# Reading an antibody interface on a DUF5629 protein

The target is a DUF5629 domain-containing protein from the Pseudomonas syringae group.

Target sequence: MTTTPTTLLAALEATTMLEIDGLHAWDFSLGDELNVECMDGRERKVWRFSKAQVDAATFDESLQSWVINDGNADHRIICLDAFTPSDEDDSAQD

Starting antibody Fv, heavy (HC) and light (LC) chains: VH: QVQLQQSGAELMKPGASVKISCKATGYSNVGLVIAWVKQRPGHGLEWIGEILVRPGRTNYNEKFKGKATFTADTSSNTAYMQLSSLTSEDSAVYYCARLLKLYNVFKYWGQGTTLTVSS VL: DIQMTQTTSSLSASLGDRVTISCRASQDIDGYLNWYQQKPDGTVKLLIYYTDFLQSGVPSRFSGSGSGTDYSLTISNLEQEDIATYFCQQGYSEPLTFGGGTKLEIK

The predicted pose of the binder on its target:
Amino acid sequence: MTTTPTTLLAALEATTMLEIDGLHAWDFSLGDELNVECMDGRERKVWRFSKAQVDAATFDESLQSWVINDGNADHRIICLDAFTPSDEDDSAQD
Amino acid sequence: QVQLQQSGAELMKPGASVKISCKATGYSNVGLVIAWVKQRPGHGLEWIGEILVRPGRTNYNEKFKGKATFTADTSSNTAYMQLSSLTSEDSAVYYCARLLKLYNVFKYWGQGTTLTVSS
Amino acid sequence: DIQMTQTTSSLSASLGDRVTISCRASQDIDGYLNWYQQKPDGTVKLLIYYTDFLQSGVPSRFSGSGSGTDYSLTISNLEQEDIATYFCQQGYSEPLTFGGGTKLEIK
């Protein structure tokens, strides 16, 4: 994973895990819409974005995140590589 | 919403190879990780590994490297597991499942495929 | 490898009972513990993820608890449809591993 994706769609295709607005998504999928599902404590939160909204997303170099608008507000998405919790201990160094 | 439909039961001879399919319906293959699980009586459930269907990135349990090979067809949203050099130890029910990596949880399961290896 | 132990392989209970199924990990798994139900016909479904989050569509009579190495699944007000084998599974480290299962029968 040495190349920077040029679109949010390309980044989503290369990742198994993501964050949206600081929350880790436990499930996400792209059908007719991008659906992102998180648990915020015990509250289930779901974001839905059209394919056009995904296509319009832009990468913010200063915050290293994708900005996507749902028609009302901007949301920030970070695409993460797949990992296990134990891998995080090994890779948390610098 | 997501359904995983597996191919039918297989009866195979030792030394042969078999390919089991798992078709995902209900959404596109973005974020689709399909895991494979083996169930034998007396040996419980064993995770074999998984494939990210698009772009086809694989991750294998070391125990099954050389036995199992994963591929995928993104146009049909189908994952495949090939088992090679079959022995009686490969006789089992094999499940595919949608794997969610945050908690490493098997959210949706296919119906299972019974493989019988006998001479 | 993390070994998952369900010391009770088989359990008999009456309709309406409260039952608890135990699962122990060979090391601390930090709450990365999931529960599955396998019906007699082989159908498997997720019940509980990350210790105590209830999967959508699963009846609220199912609950999970635990921490560290010790986890449990509780079924309150047992119903006929709860005849199944219950498996725990750790998601903390690879290889992902399952408990041996606890078969629940209604007497």
């Amino acid at each position: 994973m040495t190349t920077t994706p040029t679109t949010l769609l390309a980044a989503l295709e290369a990742t198994t895990m993501l964050e949206i607005d600081g929350l880790h998504a436990w499930d996400f999928s792209l059908g007719d819409e991008l659906n992102v599902e998180c648990m915020d404590g015990r509250e289930r939160k779901v974001w839905r974005f059209s394919k056009a909204q995904v296509d319009a997303a832009t990468f913010d170099e200063s915050l290293q995140s994708w900005v996507i608008n749902d028609g009302n507000a901007d949301h920030r998405i970070i695409c993460l590589d797949a990992f296990t919790p134990s891998d995080e201990d090994d890779s948390a160094q610098d | 919403q997501v359904q995983l439909q597996q191919s039918g039961a297989e009866l195979m001879k030792p030394g042969a190879s078999v390919k089991i399919s798992c078709k995902a319906t209900g959404y596109s293959n973005v974020g689709l990780v399909i895991a494979w699980v083996k169930q034998r009586p007396g040996h419980g459930l064993e995770w074999i590994g998984e494939i990210l269907v698009r772009p086809g990135r694989t991750n294998y349990n070391e125990k099954f490297k050389g036995k199992a090979t994963f591929t995928a067809d993104t146009s049909s949203n189908t994952a495949y597991m090939q088992l090679s050099s079959l022995t009686s130890e490969d006789s089992a029910v094999y499940y595919c499942a949608r794997l969610l990596k945050l908690y490493n949880v098997f959210k949706y399961w296919g119906q299972g495929t019974t493989l019988t290896v006998s001479s | 490898d993390i070994q998952m132990t369900q010391t009770t392989s088989s359990l008999s209970a009456s309709l309406g009972d409260r039952v608890t199924i135990s699962c122990r990990a060979s090391q601390d798994i930090d709450g990365y513990l999931n529960w599955y139900q396998q019906k007699p016909d082989g159908t498997v479904k997720l019940l509980i993820y990350y210790t105590d989050f209830l999967q959508s569509g699963v009846p609220s009579r199912f609950s999970g608890s635990g921490s560290g190495t010790d986890y449990s699944l509780t079924i309150s007000n047992l119903e006929q449809e709860d005849i199944a084998t219950y498996f725990c599974q750790q998601g903390y480290s690879e290889p992902l591993t399952f408990g041996g299962g606890t078969k629940l029968e209604i007497k």

Every structure here is a computer model, and every binding outcome is a prediction drawn from those models rather than a measurement.

## The heavy-chain loops and their neighbors

The first design combines HC Ser28→Pro, HC Arg98→Asp and LC Tyr49→Ser (each chain is numbered sequentially). Ser28 hydrogen-bonds to the backbone of target Leu30, Arg98 forms a salt bridge with target Asp27 and bonds to the Phe28 backbone, and Tyr49 rests on target Trp26 and Met39. After these substitutions, predicted affinity is far lower, and the complex cannot be modeled reliably. Proline lacks a backbone NH, aspartate could repel target Asp27, and serine covers little surface, but none can be singled out.

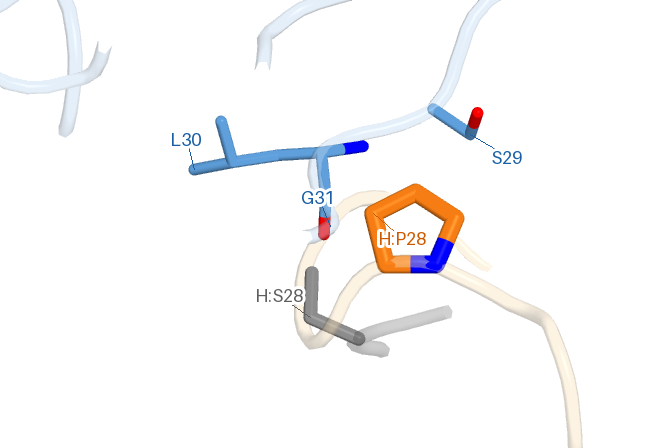
HC Ser28→Pro overlaid on the earlier pose near target Ser29, Leu30 and Gly31, with the old side chain gray, the new one orange and target residues blue. These views use one predicted model apiece and draw its polar contacts as dashes; a bond that most other predictions lack is treated as absent in the text.

HC Arg54→Tyr replaces a residue that lies against target Glu13 and forms a salt bridge with it. Predicted binding stays level. Tyrosine still touches Glu13, suggesting that the charge is dispensable. The starting sequence remains the working design.

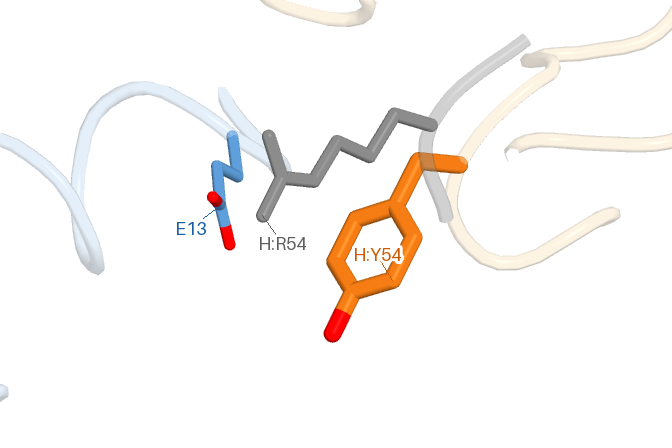
HC Arg54→Tyr beside target Glu13.

HC Lys107 leans on target Trp26 and pairs with Asp27 and Glu37. With Lys107→Ala, the modeled association is disfavored relative to the working design. Alanine makes no lasting contact, so this acidic patch probably wants a long, positive side chain.

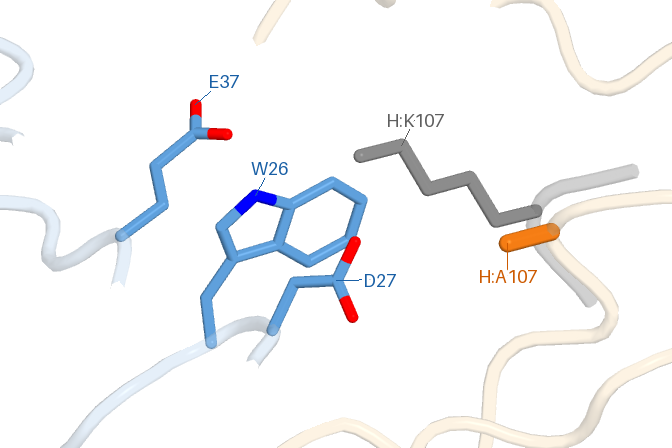
HC Lys107→Ala with target Trp26, Asp27 and Glu37.

HC Tyr103→Arg changes another residue touching target Trp26. The substitution spares predicted affinity. Arginine does not maintain the contact, so this part of the packing around Trp26 seems optional.

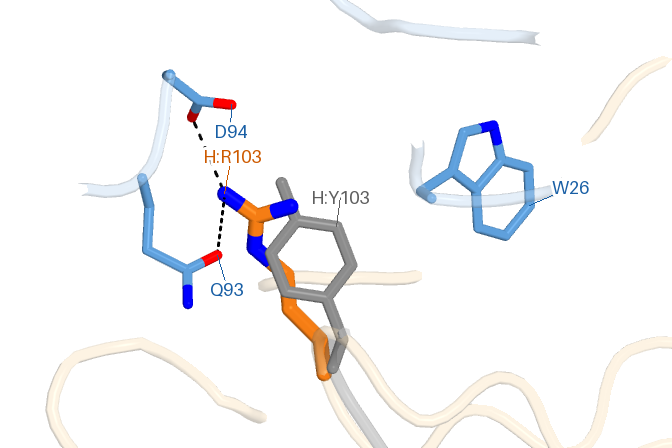
HC Tyr103→Arg with target Trp26, Gln93 and Asp94.

HC Val105 also sits against target Trp26. After Val105→Glu, computed affinity is lower, and no dependable binding pose emerges. A carboxylate is likely a poor fit against an aromatic ring with acidic residues nearby.

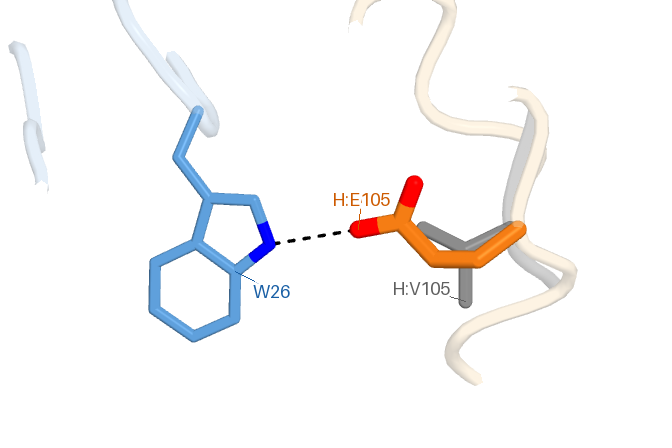
HC Val105→Glu beside target Trp26.

## The light-chain loops

LC Tyr32→His alters a residue with no consistent target contact. Predicted binding holds level. Histidine does not engage the target either, as expected for a peripheral position.

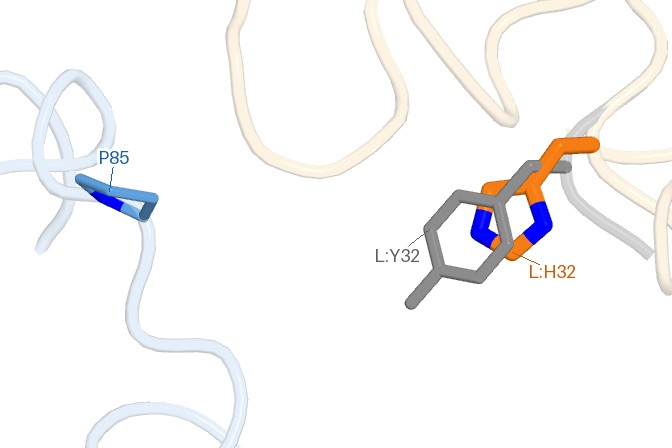
LC Tyr32→His near target Pro85.

LC Asp52 forms a salt bridge with target Arg42. With Asp52→Leu, the modeled association is on par with the working design. The bridge disappears, along with the contact between LC Phe53 and Arg42, so both apparently contribute little.

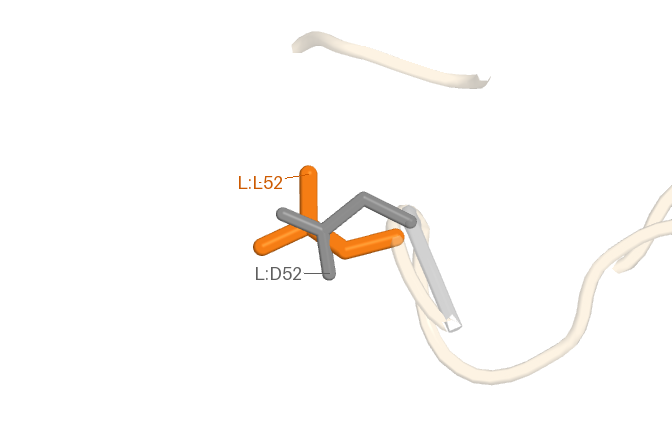
LC Asp52→Leu, with the earlier binder overlaid on the new pose and no target residue close enough to draw.

LC Asp52→Ser puts a small polar group in place of that same salt-bridging residue. This substitution also preserves predicted affinity. Target Arg42 is again released, and HC Lys107 loses its pairing with target Glu37, hinting that the lysine matters more for its Trp26 and Asp27 contacts.

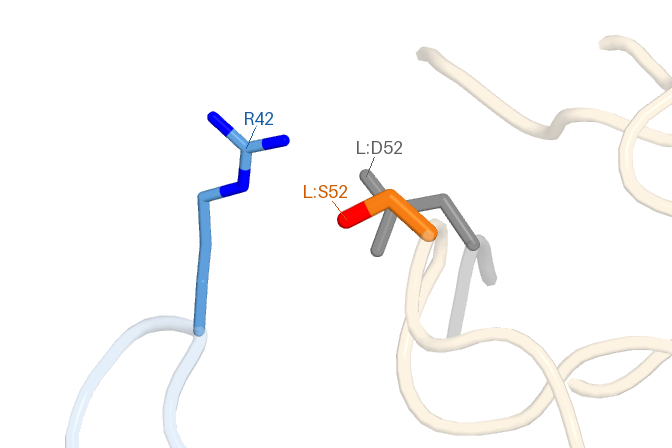
LC Asp52→Ser beside target Arg42.

LC Tyr92 has no stable contact with the target. After Tyr92→Lys, computed affinity is about the same. Although the target's tail is acidic, lysine finds no steady partner. None of these light-chain substitutions is carried forward.

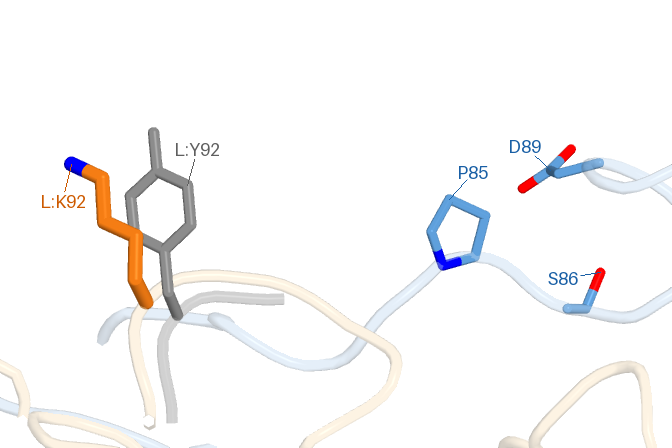
LC Tyr92→Lys near target Pro85, Ser86 and Asp89.

## CDR-H1 and CDR-H3 along the target's strands

HC Asn29→Lys changes a CDR-H1 residue that makes no persistent target contact. Predicted binding rises, and this becomes the working design. Lys29 takes over a backbone-to-backbone hydrogen bond with target Leu30 from HC Ser28, while HC Val30 gains contacts with target Glu13 and Ser29. Lysine forms no salt bridge, so the benefit may come from how the loop settles. HC Arg57 also pairs with target Asp81, but that appears in several designs with no predicted gain.

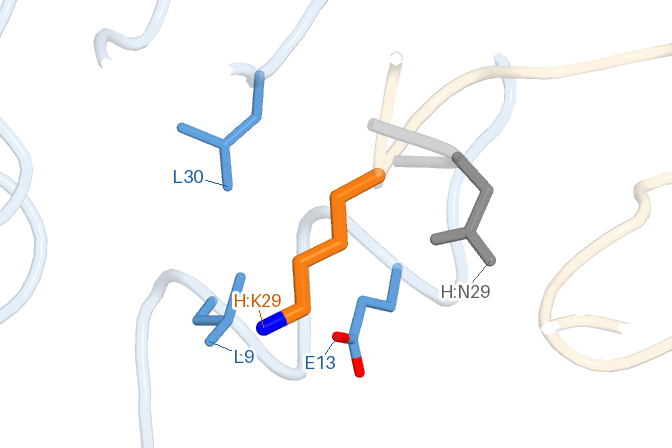
HC Asn29→Lys with target Leu9, Glu13 and Leu30.

HC Tyr27 now only grazes target Leu30 and Gly31. With Tyr27→Leu, the modeled association is disfavored relative to the working design. Leucine makes no sustained contact, and HC Arg57 loses a hydrogen bond to the backbone of target Ala14. The slim contact at position 27 hardly explains the result.

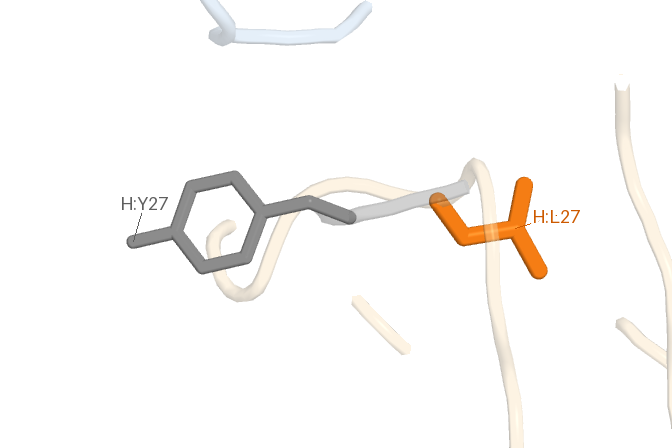
HC Tyr27→Leu, with the earlier binder superposed on the new pose and no target residue near enough to show.

In CDR-H3, HC Leu102 lies against target His24 and Trp26. The Leu102→Asn substitution compromises predicted affinity. Asparagine touches target Met17, Ala25 and Trp26 and hydrogen-bonds to the Ala25 backbone, but it lets go of His24, and HC Lys29 loses its bond to target Leu30. The new hydrogen bond may not repay those losses and the cost of taking an amide out of water.

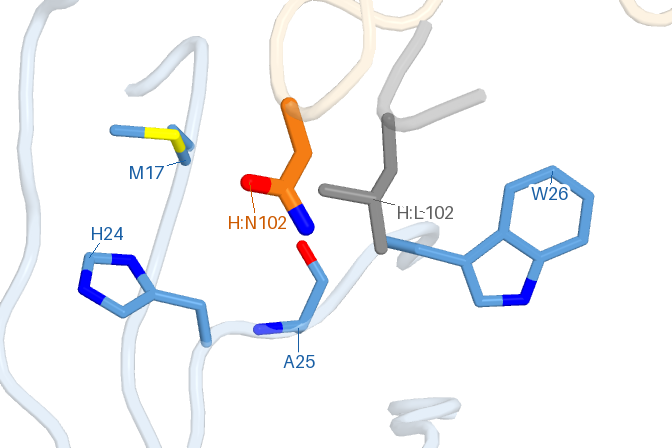
HC Leu102→Asn with target Met17, His24, Ala25 and Trp26.

HC Tyr27→Lys returns to the tyrosine that skims target Leu30 and Gly31. Afterward, computed affinity is about the same. Lysine just brushes Leu30, so a ring is not required, though why leucine fares worse remains unclear.

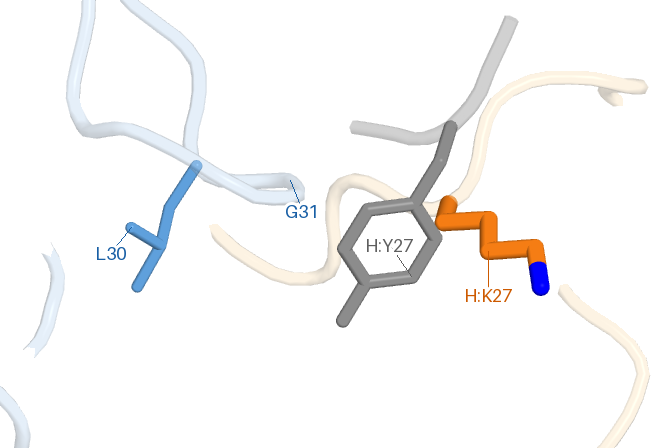
HC Tyr27→Lys near target Leu30 and Gly31.

HC Lys29→Pro replaces the residue whose backbone bonds to target Leu30. Predicted binding drops. Proline makes no steady contact, and although HC Ser28 recovers the backbone bond, HC Val30 slips off target Phe28 and Ser29, and HC Val33 off Thr16. The rigid ring probably distorts the loop, so Lys29 stays.

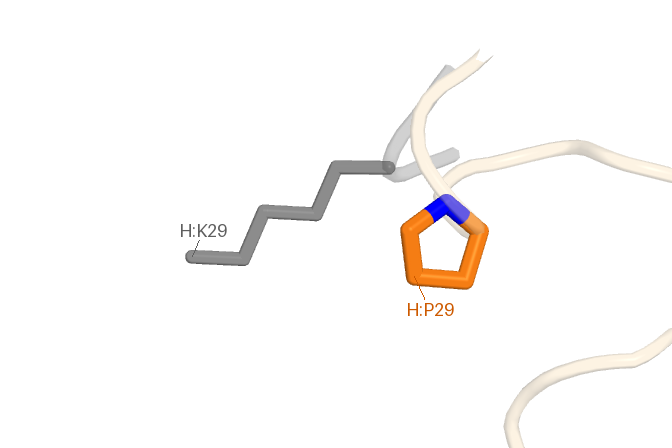
HC Lys29→Pro, with the earlier binder laid over the new pose and no target residue within drawing range.

## Around target Glu13 and Trp26

The next design combines HC Arg54→Ala, LC Tyr49→Phe and LC Glu94→Asp. Arg54 touches target Glu13 and pairs with its charge, Tyr49 rests on target Trp26, and Glu94 has no regular partner. The modeled association is strongly favored over the working design, and all three substitutions are carried forward.

Ala54 still touches target Glu13, which HC Lys29 now reaches too, while the backbone bond to target Leu30 returns to HC Ser28. LC Phe49 covers target Met39 as well as Trp26, and LC Asp94 stays out of contact. Less bulk beside Glu13 or a more hydrophobic ring beside Met39 could help, but no design separates their contributions.

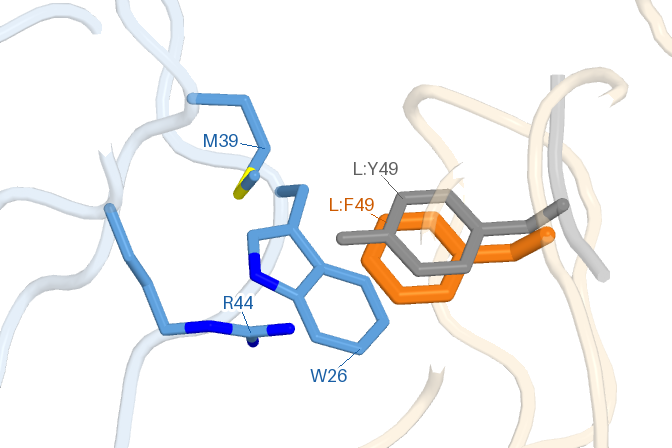
LC Tyr49→Phe with target Trp26, Met39 and Arg44.

HC Leu52→Glu, Pro55→Lys and Leu100→Phe arrive together. Leu52 contacts target Ala14 and Thr16, Pro55 contacts target Phe83, and Leu100 lies on target Trp26 and Asp27. The combination weakens predicted affinity, and is dropped. Lys55 bonds to the backbone of target Ala14 and Phe100 keeps leucine's partners, but Glu52 sits near the like-charged target Asp81, and HC Arg98 loses its salt bridge to target Asp27. Either problem could contribute, and the blame cannot be assigned to one substitution.

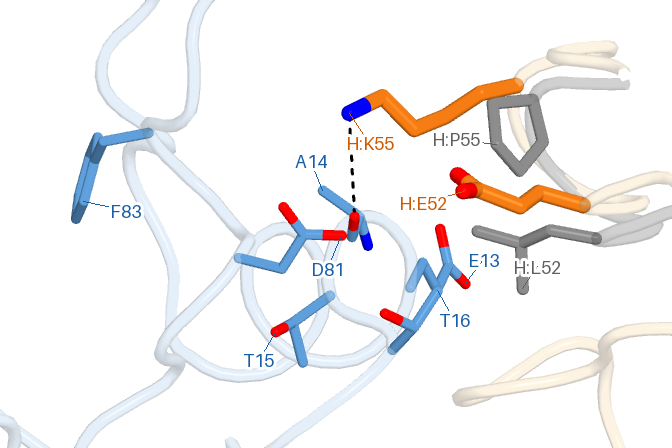
HC Leu52→Glu and Pro55→Lys with target Glu13, Ala14, Thr15, Thr16, Asp81 and Phe83.

HC Leu102→His revisits the leucine against target His24 and Trp26. After this substitution, computed affinity is higher, giving a new working design. Histidine keeps both partners and adds target Ala25. Elsewhere, HC Leu52 reaches target Thr15 and HC Arg57 regains its bond to the target's Ala14 backbone. Asparagine also reached Ala25 but gave up His24, so a flat ring that spans all three residues may be what suits this site.

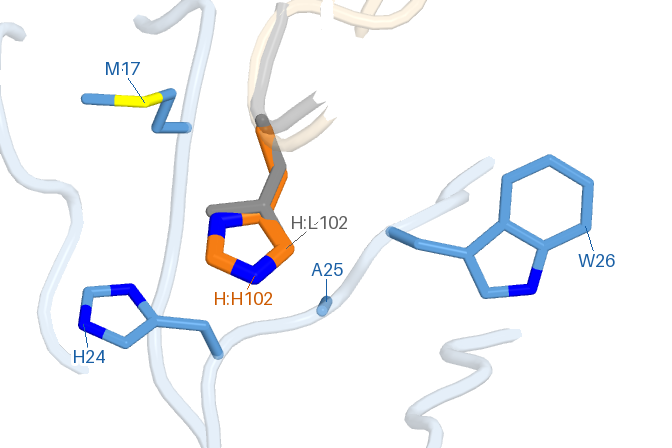
HC Leu102→His with target Met17, His24, Ala25 and Trp26.

HC Leu52→Phe enlarges the residue lying across target Ala14, Thr15 and Thr16. Predicted binding falls. Phenylalanine touches the same residues, but HC Arg57 loses its bond to target Ala14, and HC Ser28 and Val30 lose packing against target Leu30 and Ser29, respectively. The extra bulk may nudge neighboring loops out of place.

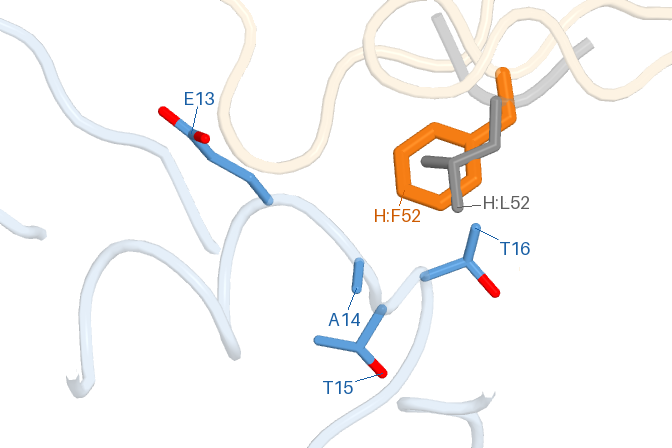
HC Leu52→Phe with target Glu13, Ala14, Thr15 and Thr16.

## The interface as a whole

The best design carries HC Asn29→Lys, Arg54→Ala and Leu102→His, with LC Tyr49→Phe and Glu94→Asp. Its interface is modeled with confidence, and it is predicted to bind far better than the starting antibody.

Final sequence: VH: QVQLQQSGAELMKPGASVKISCKATGYSKVGLVIAWVKQRPGHGLEWIGEILVAPGRTNYNEKFKGKATFTADTSSNTAYMQLSSLTSEDSAVYYCARLLKHYNVFKYWGQGTTLTVSS VL: DIQMTQTTSSLSASLGDRVTISCRASQDIDGYLNWYQQKPDGTVKLLIFYTDFLQSGVPSRFSGSGSGTDYSLTISNLEQEDIATYFCQQGYSDPLTFGGGTKLEIK

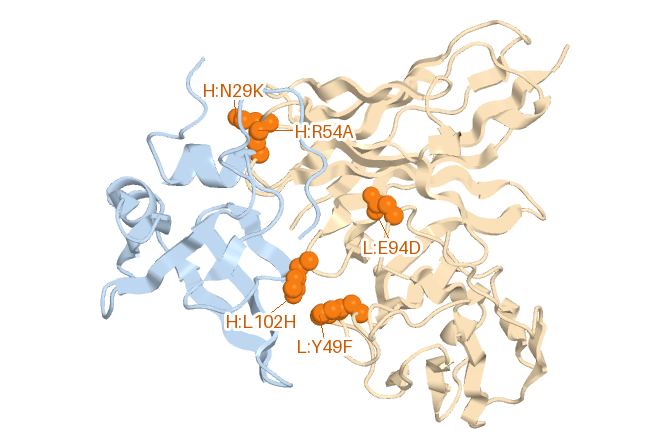
The final complex, with the target pale blue, the binder pale orange and side chains that differ from the start as orange spheres.

The predictions favor a binder that surrounds target Trp26 with hydrophobic and aromatic groups: HC Leu100, Val105 and His102, plus LC Phe49, which extends to target Met39. Next door, target Asp27 is met by the positive side chains of HC Lys107 and Arg98, though only the lysine is tested alone.

They also favor a CDR-H1 loop that hydrogen-bonds to the backbone of target Leu30, with lysine at HC 29 and Val30 nestled against target Leu12, Phe28 and Leu30. Along target Glu13 to Thr16, modest side chains fit: leucine at HC 52 and, as part of a combination, alanine at HC 54. Salt bridges to target Glu13 and Arg42 appear optional, and HC 103 and LC 32, 52 and 92 tolerate the replacements tried.

The models argue against adding acidic residues near the target's Trp26 and Asp27 or its Asp81, shortening HC Lys107, and placing proline at HC 29. They also disfavor leucine at HC 27, asparagine at HC 102 and a bulky ring at HC 52.